Mutating a nanobody against an Lrp/AsnC family regulator

The target is an Lrp/AsnC family transcriptional regulator, or possibly one domain of it, from a Candidatus Bathyarchaeota archaeon.

Target sequence: MGKLITVEIIIRGDIIERNIILKLANRLRDSRLRADFSSCIAVPPFLMAVERRYPSLAVLYATVDIEDLFQFKSLIQGLCMEESCVIHSIREL

Starting nanobody (VHH): EVQLVESGGGVVQPGGSLRLSCVASRIDFKLAVMAWYRQTPGNQRDWLATIAISGLAFYADSVKGRFTVSRDNAKNTVYLQMNSLRPEDTALYYCRDLFRGYWGQGTLVTVSS

The predicted pose of the binder on its target:
Amino acid sequence: MGKLITVEIIIRGDIIERNIILKLANRLRDSRLRADFSSCIAVPPFLMAVERRYPSLAVLYATVDIEDLFQFKSLIQGLCMEESCVIHSIREL
Amino acid sequence: EVQLVESGGGVVQPGGSLRLSCVASRIDFKLAVMAWYRQTPGNQRDWLATIAISGLAFYADSVKGRFTVSRDNAKNTVYLQMNSLRPEDTALYYCRDLFRGYWGQGTLVTVSS
């Protein structure tokens, strides 16, 4: 098994309305990848959405086995193609 | 026991600048996603800016181009540089640890002649 790394994922899109964070979590759970999301948040926070200001960014952190990194990035890319969200960045920390 | 302490507020004339600081203690600051908010009397706190662990920064439209958020992990500090200040920027300014939900006590900024 490979080294575990932390990856920062920033996605722009209709984060709340399309349930992007939940869909990413479900897709990762259904995969065979050695990766787990550790922290996920919509920006601005959900409280701001109550004022009808829709979050446009998701900031996610995942622990990923480096041997699975390519497939993990492909999983994120695939969801974004399906959900019309844009990957702002995927960065190894 | 986690503490976020804002400082740098004060009175400034329109068009002026201020730099706010928020010093964090008893958290692993290098792994924190930090944000700035402000609040006027009778209103909810408004989100202003967020800075990710990587240092990438995101801003509300109302402050984009005038405010800059930055971080110094060695000092456990997040900053808000505020330029071209307007009377409507008068507010109590808060920093927040977004993942853990902690708030600072706030620092008052007054933009007035």
């Amino acid at each position: 098994m490979g080294k575990l790394i932390t990856v920062e994922i920033i996605i722009r899109g209709d984060i709340i309305e399309r349930n992007i964070i939940l869909k990413l979590a479900n897709r990762l759970r259904d995969s065979r990848l050695r990766a787990d999301f550790s922290s996920c948040i919509a920006v601005p926070p959900f409280l701001m959405a109550v004022e009808r200001r829709y979050p446009s960014l998701a900031v996610l952190y995942a622990t990923v086995d480096i041997e699975d990194l390519f497939q993990f990035k492909s999983l994120i890319q695939g969801l974004c193609m399906e959900e019309s969200c844009v990957i702002h960045s995927i960065r190894e920390l | 026991e986690v503490q976020l302490v804002e400082s740098g507020g004060g009175v400034v004339q329109p068009g002026g600048s201020l730099r706010l600081s928020c010093v964090a203690s008893r958290i692993d600051f290098k792994l924190a996603v930090m944000a700035w908010y402000r609040q006027t009397p009778g209103n909810q706190r408004d989100w202003l800016a967020t800075i990710a662990i990587s240092g990438l920064a995101f801003y509300a439209d109302s402050v984009k181009g005038r405010f800059t958020v930055s971080r110094d992990n060695a000092k456990n500090t997040v900053y808000l540089q505020m330029n071209s200040l307007r009377p409507e920027d008068t507010a109590l300014y808060y920093c927040r640890d977004l993942f853990r939900g902690y708030w600072g006590q706030g620092t008052l900024v007054t933009v007035s002649s």

Numbering runs sequentially along each chain rather than by an antibody scheme. Every structure and outcome here is a computed prediction, and none comes from an assay.

The site is mainly a strand surface, including target E8, I10, S39, I41, V43, L57, V59, Y61 and R91, bordered by loop residues such as P44, P45 and L93. The binder meets it with V33 in CDR1, framework W47, I53, S54, L56 and F58 in CDR2, and L98 and F99 in CDR3. All mutations are in the binder, and each candidate is compared with the parent sequence, the best design so far.

1. Q: What does S54N do in CDR2?

A: Predicted binding is greatly reduced. Binder S54 hydrogen-bonds to target E8 through both backbone and side chain, whereas the candidate has no reliable placement. Asparagine can also donate hydrogen bonds, but its longer amide may not fit the geometry that suits a short hydroxyl.

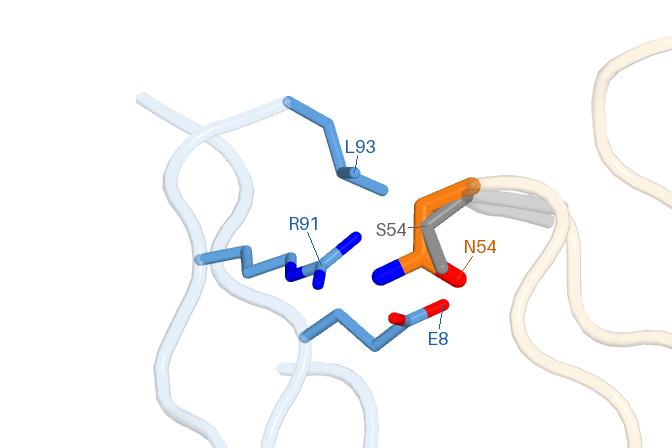
S54N laid onto the parent's pose near target E8, R91 and L93, with the old side chain gray, the new one orange and target residues blue. Only one of the repeated predictions is pictured each time, with dashes for its possible hydrogen bonds; a bond that most other predictions lack is treated as absent in the text.

2. Q: How do A52N, I53N and S54L fare together in CDR2?

A: The candidate ranks far lower, and the model cannot dock it convincingly. Binder A52 only grazes the target, but I53 rests against target Y61 and L93. Making position 53 polar while removing the hydroxyl at 54 plausibly costs both packing and hydrogen bonding, though the effects cannot be separated.

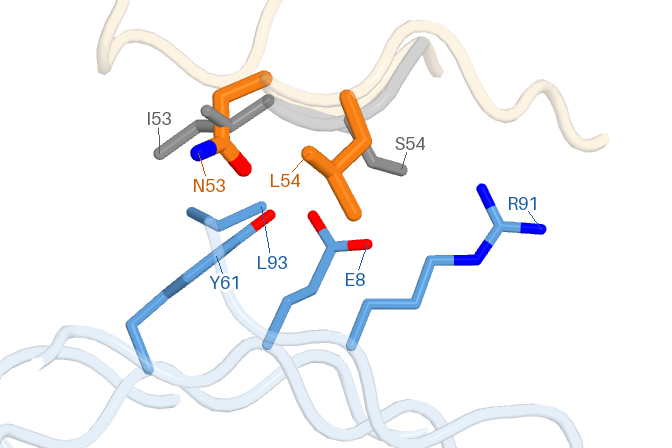
I53N and S54L laid onto the parent's pose near target E8, Y61, R91 and L93.

3. Q: What follows from A52L, I53L and F58N in CDR2?

A: This is a much poorer predicted binder, with no dependable pose. Binder F58 lies against target I10, L57 and H88, a largely nonpolar patch that a small amide would cover poorly. That is a possible cause, but either leucine could also contribute.

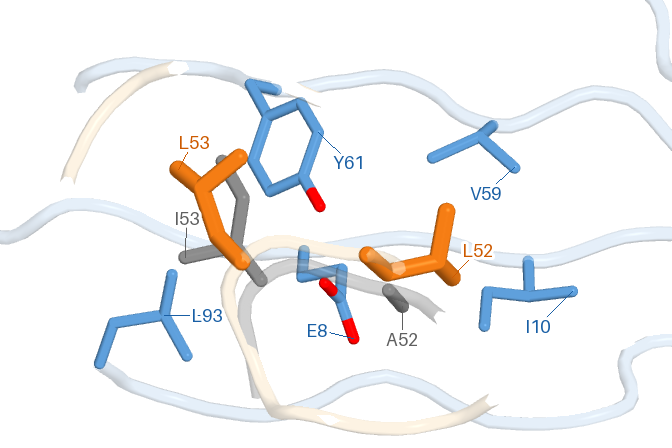
I53L and A52L with target E8, I10, V59, Y61 and L93.

4. Q: What about I53F alone?

A: It is expected to reduce affinity sharply. Besides packing, binder I53 makes backbone hydrogen bonds to target E8 and Y61. Phenylalanine keeps the position hydrophobic, yet the binding mode becomes uncertain, perhaps because a rigid ring is hard to accommodate without moving the loop.

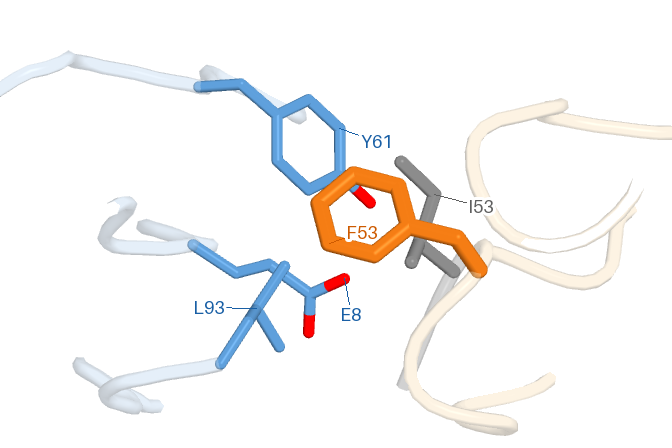
I53F laid onto the parent's pose near target E8, Y61 and L93.

5. Q: How does S54H compare with the parent sequence?

A: It is far less likely to bind, by the model, and finds no trustworthy pose. Like asparagine, histidine can hydrogen-bond but is larger than serine, suggesting that the contact with target E8 depends on size as well as polarity.

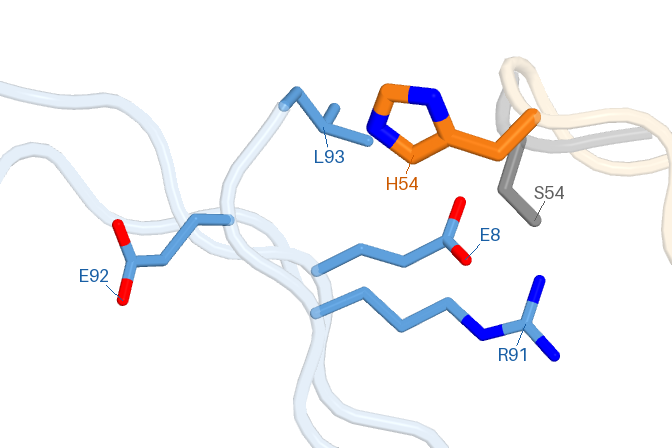
S54H laid onto the parent's pose near target E8, R91, E92 and L93.

6. Q: What is the effect of A52S?

A: Predicted binding is essentially unchanged. Alanine only brushes target E8, I10 and Y61, while serine hydrogen-bonds to E8, and binder S54 gains a bond to target R91. These bonds may merely repay the cost of displacing water. The parent sequence stays.

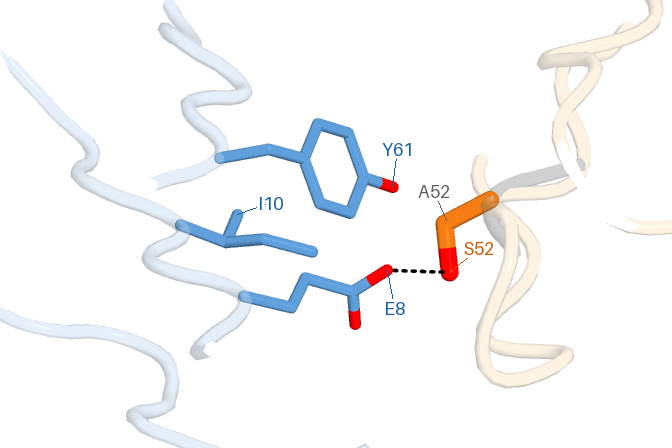
A52S with target E8, I10 and Y61.

7. Q: What happens with A52L, I53R and L56I in CDR2?

A: Predicted binding is improved. Binder L52 packs against target E8, I10 and V59, where alanine made little contact. R53 keeps the packing on target Y61 and L93, presumably through its long aliphatic stem, and the backbone bond to Y61, though not that to E8. Binder position 56 trades target R91 for I10. Fuller nonpolar coverage around I10 may explain the gain, but no mutation earns individual credit. All three enter the parent sequence.

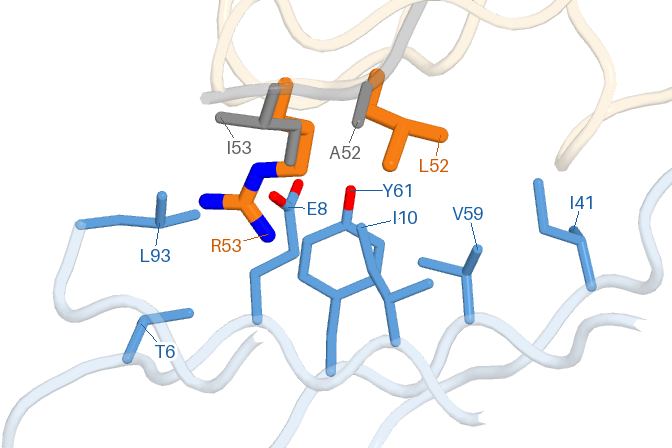
I53R and A52L with target T6, E8, I10, I41, V59, Y61 and L93.

8. Q: Where do V33T in CDR1 and L52I and I56V in CDR2 leave the design?

A: It ranks far lower and lacks a credible pose. Threonine puts a hydroxyl where binder V33 meets target I41 and Y61, while the other mutations reshape or shorten side chains touching target I10. Together, these conservative swaps may spoil a close fit.

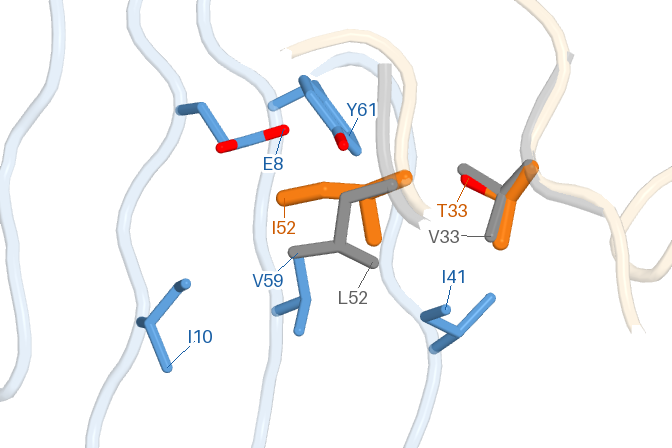
L52I and V33T laid onto the parent's pose near target E8, I10, I41, V59 and Y61.

9. Q: What comes of R53Y in CDR2 with L98Y and F99S in CDR3?

A: Expected affinity falls steeply. Binder Y53 keeps arginine's contacts, and Y98 holds target I41 while exchanging P45 for P44 and L47. S99 only grazes I41, where phenylalanine covered target S39, C40, I41 and Y61. The pose shifts: binder L31 reaches target Y61, but binder V33 leaves it, and binder W47 loses target V43 and P44. Lost nonpolar packing is a plausible cause.

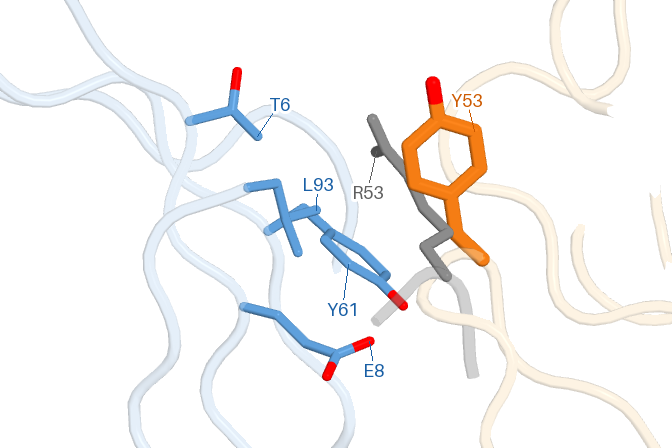
R53Y with target T6, E8, Y61 and L93.

10. Q: What does F99I do in CDR3?

A: It is expected to enhance affinity. Isoleucine retains target S39 and I41 while giving up C40 and Y61, so the contacts alone do not explain the gain. A compact hydrophobic side chain may simply sit more comfortably here than a ring. F99I joins the parent sequence.

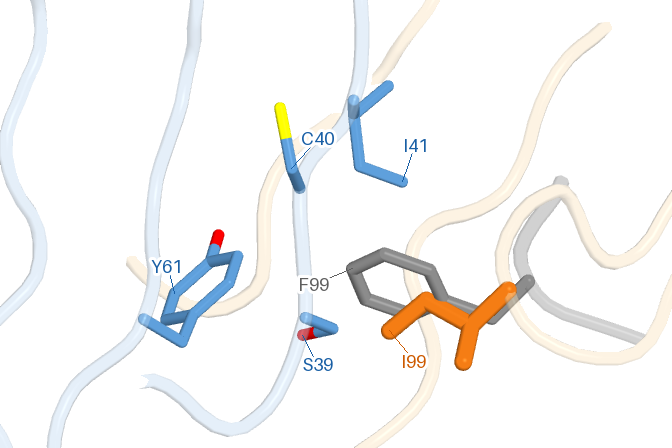
F99I with target S39, C40, I41 and Y61.

11. Q: How do R53Y and S54G in CDR2 fare with L98W in CDR3?

A: The result is a much poorer predicted binder that the model cannot place with confidence. Glycine removes the hydroxyl that bonds to target E8, tyrosine brings a ring to target Y61 and L93, and tryptophan adds bulk where leucine meets target I41 and P45. Any could be responsible.

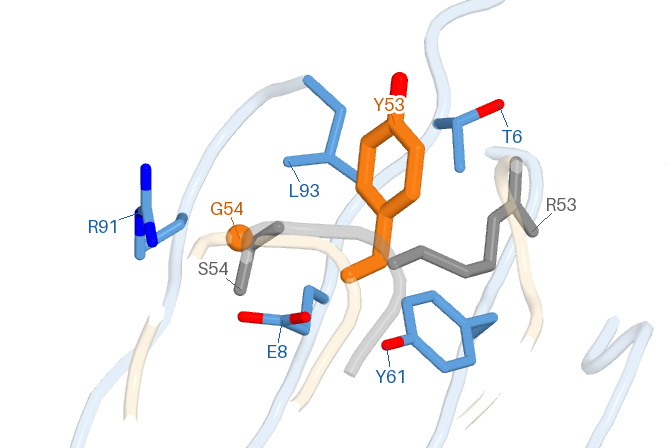
R53Y and S54G with target T6, E8, Y61, R91 and L93.

12. Q: What is the effect of D28N in CDR1?

A: The candidate ranks about level with the parent sequence, which is retained. Neither residue touches the target consistently, so the charge here seems unimportant. Binder I99 loses its contact with target S39 at no evident cost.

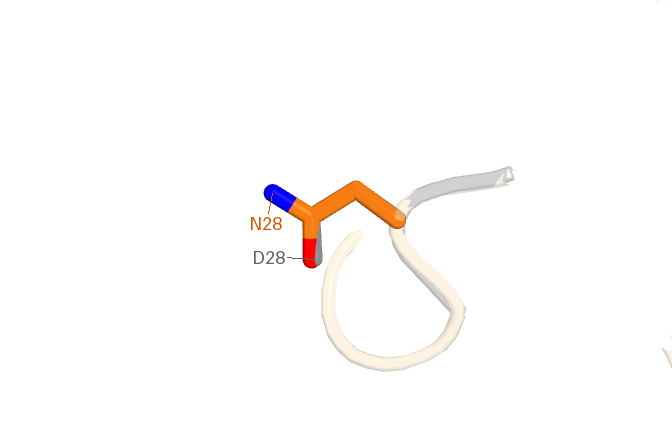
D28N, with no target residue close enough to draw.

13. Q: What happens with V33Y, F58W and I99L, one in each CDR?

A: Predicted binding drops heavily, leaving no reliable pose. The aromatic replacements add bulk where binder V33 meets target I41 and Y61 and binder F58 meets target I10, V43 and L57. Leucine changes the branching beside target S39 and I41. Crowding is a reasonable guess, but its source is unresolved.

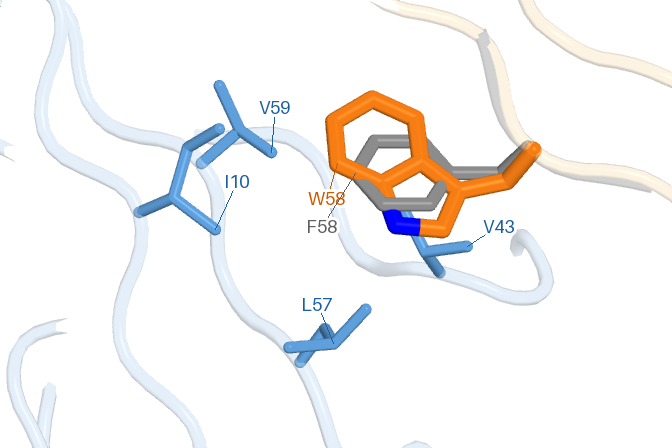
F58W laid onto the parent's pose near target I10, V43, L57 and V59.

14. Q: And R53T in CDR2 with R96D and I99N in CDR3?

A: This candidate is much less likely to bind, by the model, and its placement is uncertain. Threonine shortens the reach toward target Y61 and L93, aspartate reverses a charge that only skims target L47, and asparagine presents an amide to target I41. Weakened nonpolar packing may be the common thread.

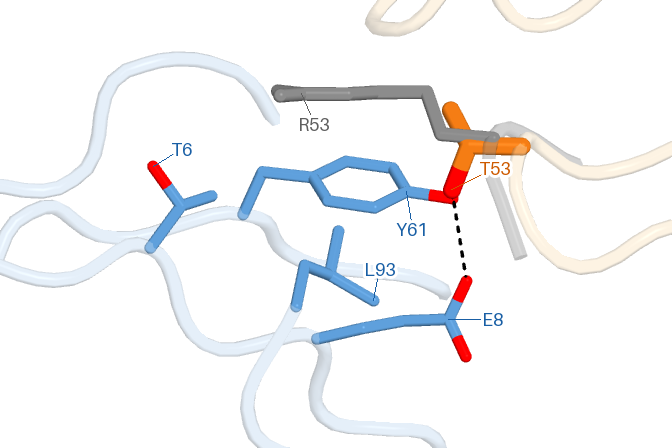
R53T with target T6, E8, Y61 and L93.

15. Q: What does A32N do in CDR1?

A: It ranks far lower. Binder A32 has no lasting target contact, and asparagine only brushes target Y61. However, binder V33 loses target I41 and binder F58 loses target I10, suggesting that the larger residue disturbs how the loops sit.

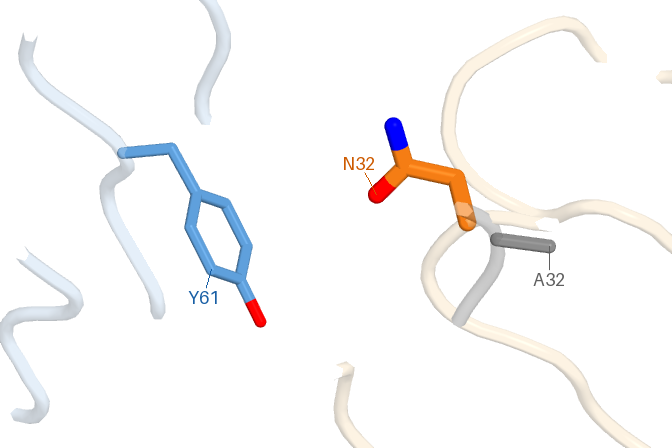
A32N with target Y61.

16. Q: What follows from L52R and S54N in CDR2 with L98V in CDR3?

A: Predicted binding is reduced, and the binder adopts a different pose. Binder R52 abandons target E8, I10 and V59, packs against target R32 and L33, and hydrogen-bonds to the R32 backbone. It forms a salt bridge with target D68 but lies near the like-charged target R34. Binder N54 has no persistent partner, and V98 moves from target I41 and P45 to D30 and S31. The new contacts apparently do not make up for the old.

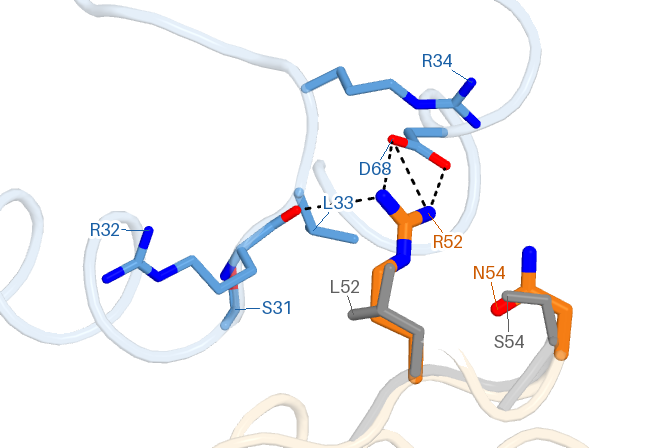
L52R and S54N, with the old binder laid onto the new pose, near target S31, R32, L33, R34 and D68.

17. Q: How do D28N and L31N in CDR1 fare with R100G in CDR3?

A: Predicted binding is about the same, so the parent sequence stands. None of these positions engages the target steadily before or after mutation, which probably explains the tolerance.

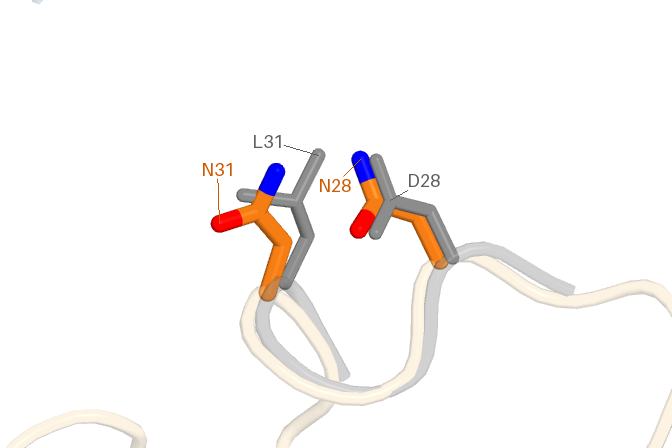
D28N and L31N, with no target residue close enough to draw.

18. Q: What about F58W alone?

A: It is expected to reduce affinity greatly. Tryptophan touches target I10, V43 and L57 just as phenylalanine does, but binder I56 loses its hold on target I10. The larger ring may push its neighbour aside.

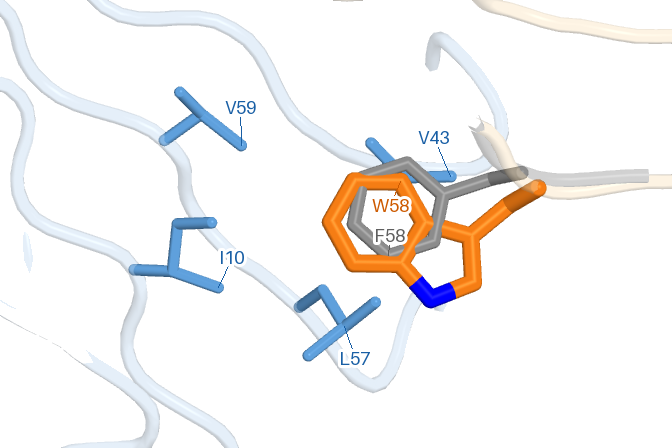
F58W with target I10, V43, L57 and V59.

19. Q: And L31N alone?

A: Expected affinity hardly moves, and the mutation is not kept. Neither leucine nor asparagine makes sustained target contact, consistent with a position outside the interface.

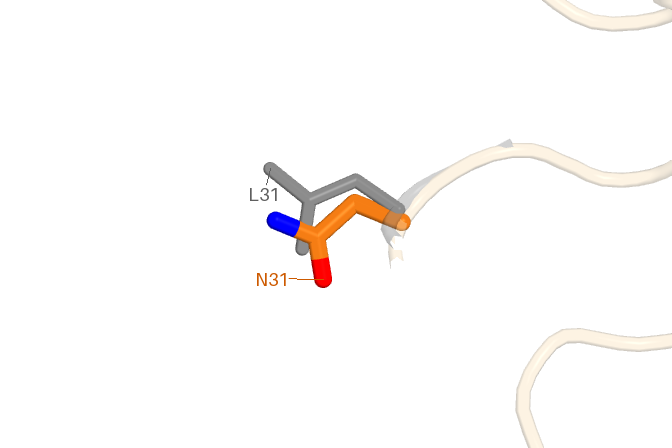
L31N, with no target residue close enough to draw.

The best design is candidate 10, carrying A52L, I53R, L56I and F99I. It is a far better predicted binder than the start, with a confidently modelled interface.

Final sequence: EVQLVESGGGVVQPGGSLRLSCVASRIDFKLAVMAWYRQTPGNQRDWLATILRSGIAFYADSVKGRFTVSRDNAKNTVYLQMNSLRPEDTALYYCRDLIRGYWGQGTLVTVSS

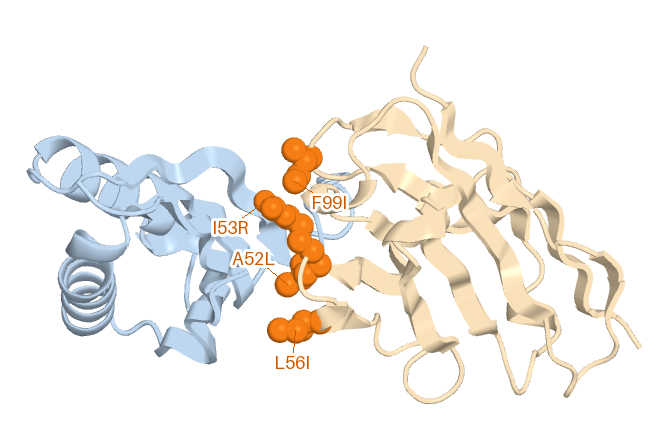
The final complex, with the target pale blue, the binder pale orange and side chains that differ from the start as orange spheres.

For this target, the predictions favor closely fitted nonpolar side chains around a small polar anchor, binder S54, which hydrogen-bonds to target E8. Binder L52, I56 and F58 cover target I10 and its neighbours, while R53 lies along target Y61 and L93; the support for L52, R53 and I56 is as a group. Target I41 is met by aliphatic binder residues V33, L98 and I99, with isoleucine preferred to phenylalanine at 99. In the framework, binder W47 covers target V43, P44 and P45, and Q44 touches target V50, though neither is varied here.

The predictions argue against extra bulk at tight binder positions: asparagine or histidine at 54, phenylalanine at 53, tryptophan at 58 and asparagine at 32. Small polar residues at 58 or 99 also look unfavorable, although they appear only in combinations. Binder positions 28, 31 and 100 tolerate the mutations tried but offer no predicted gain.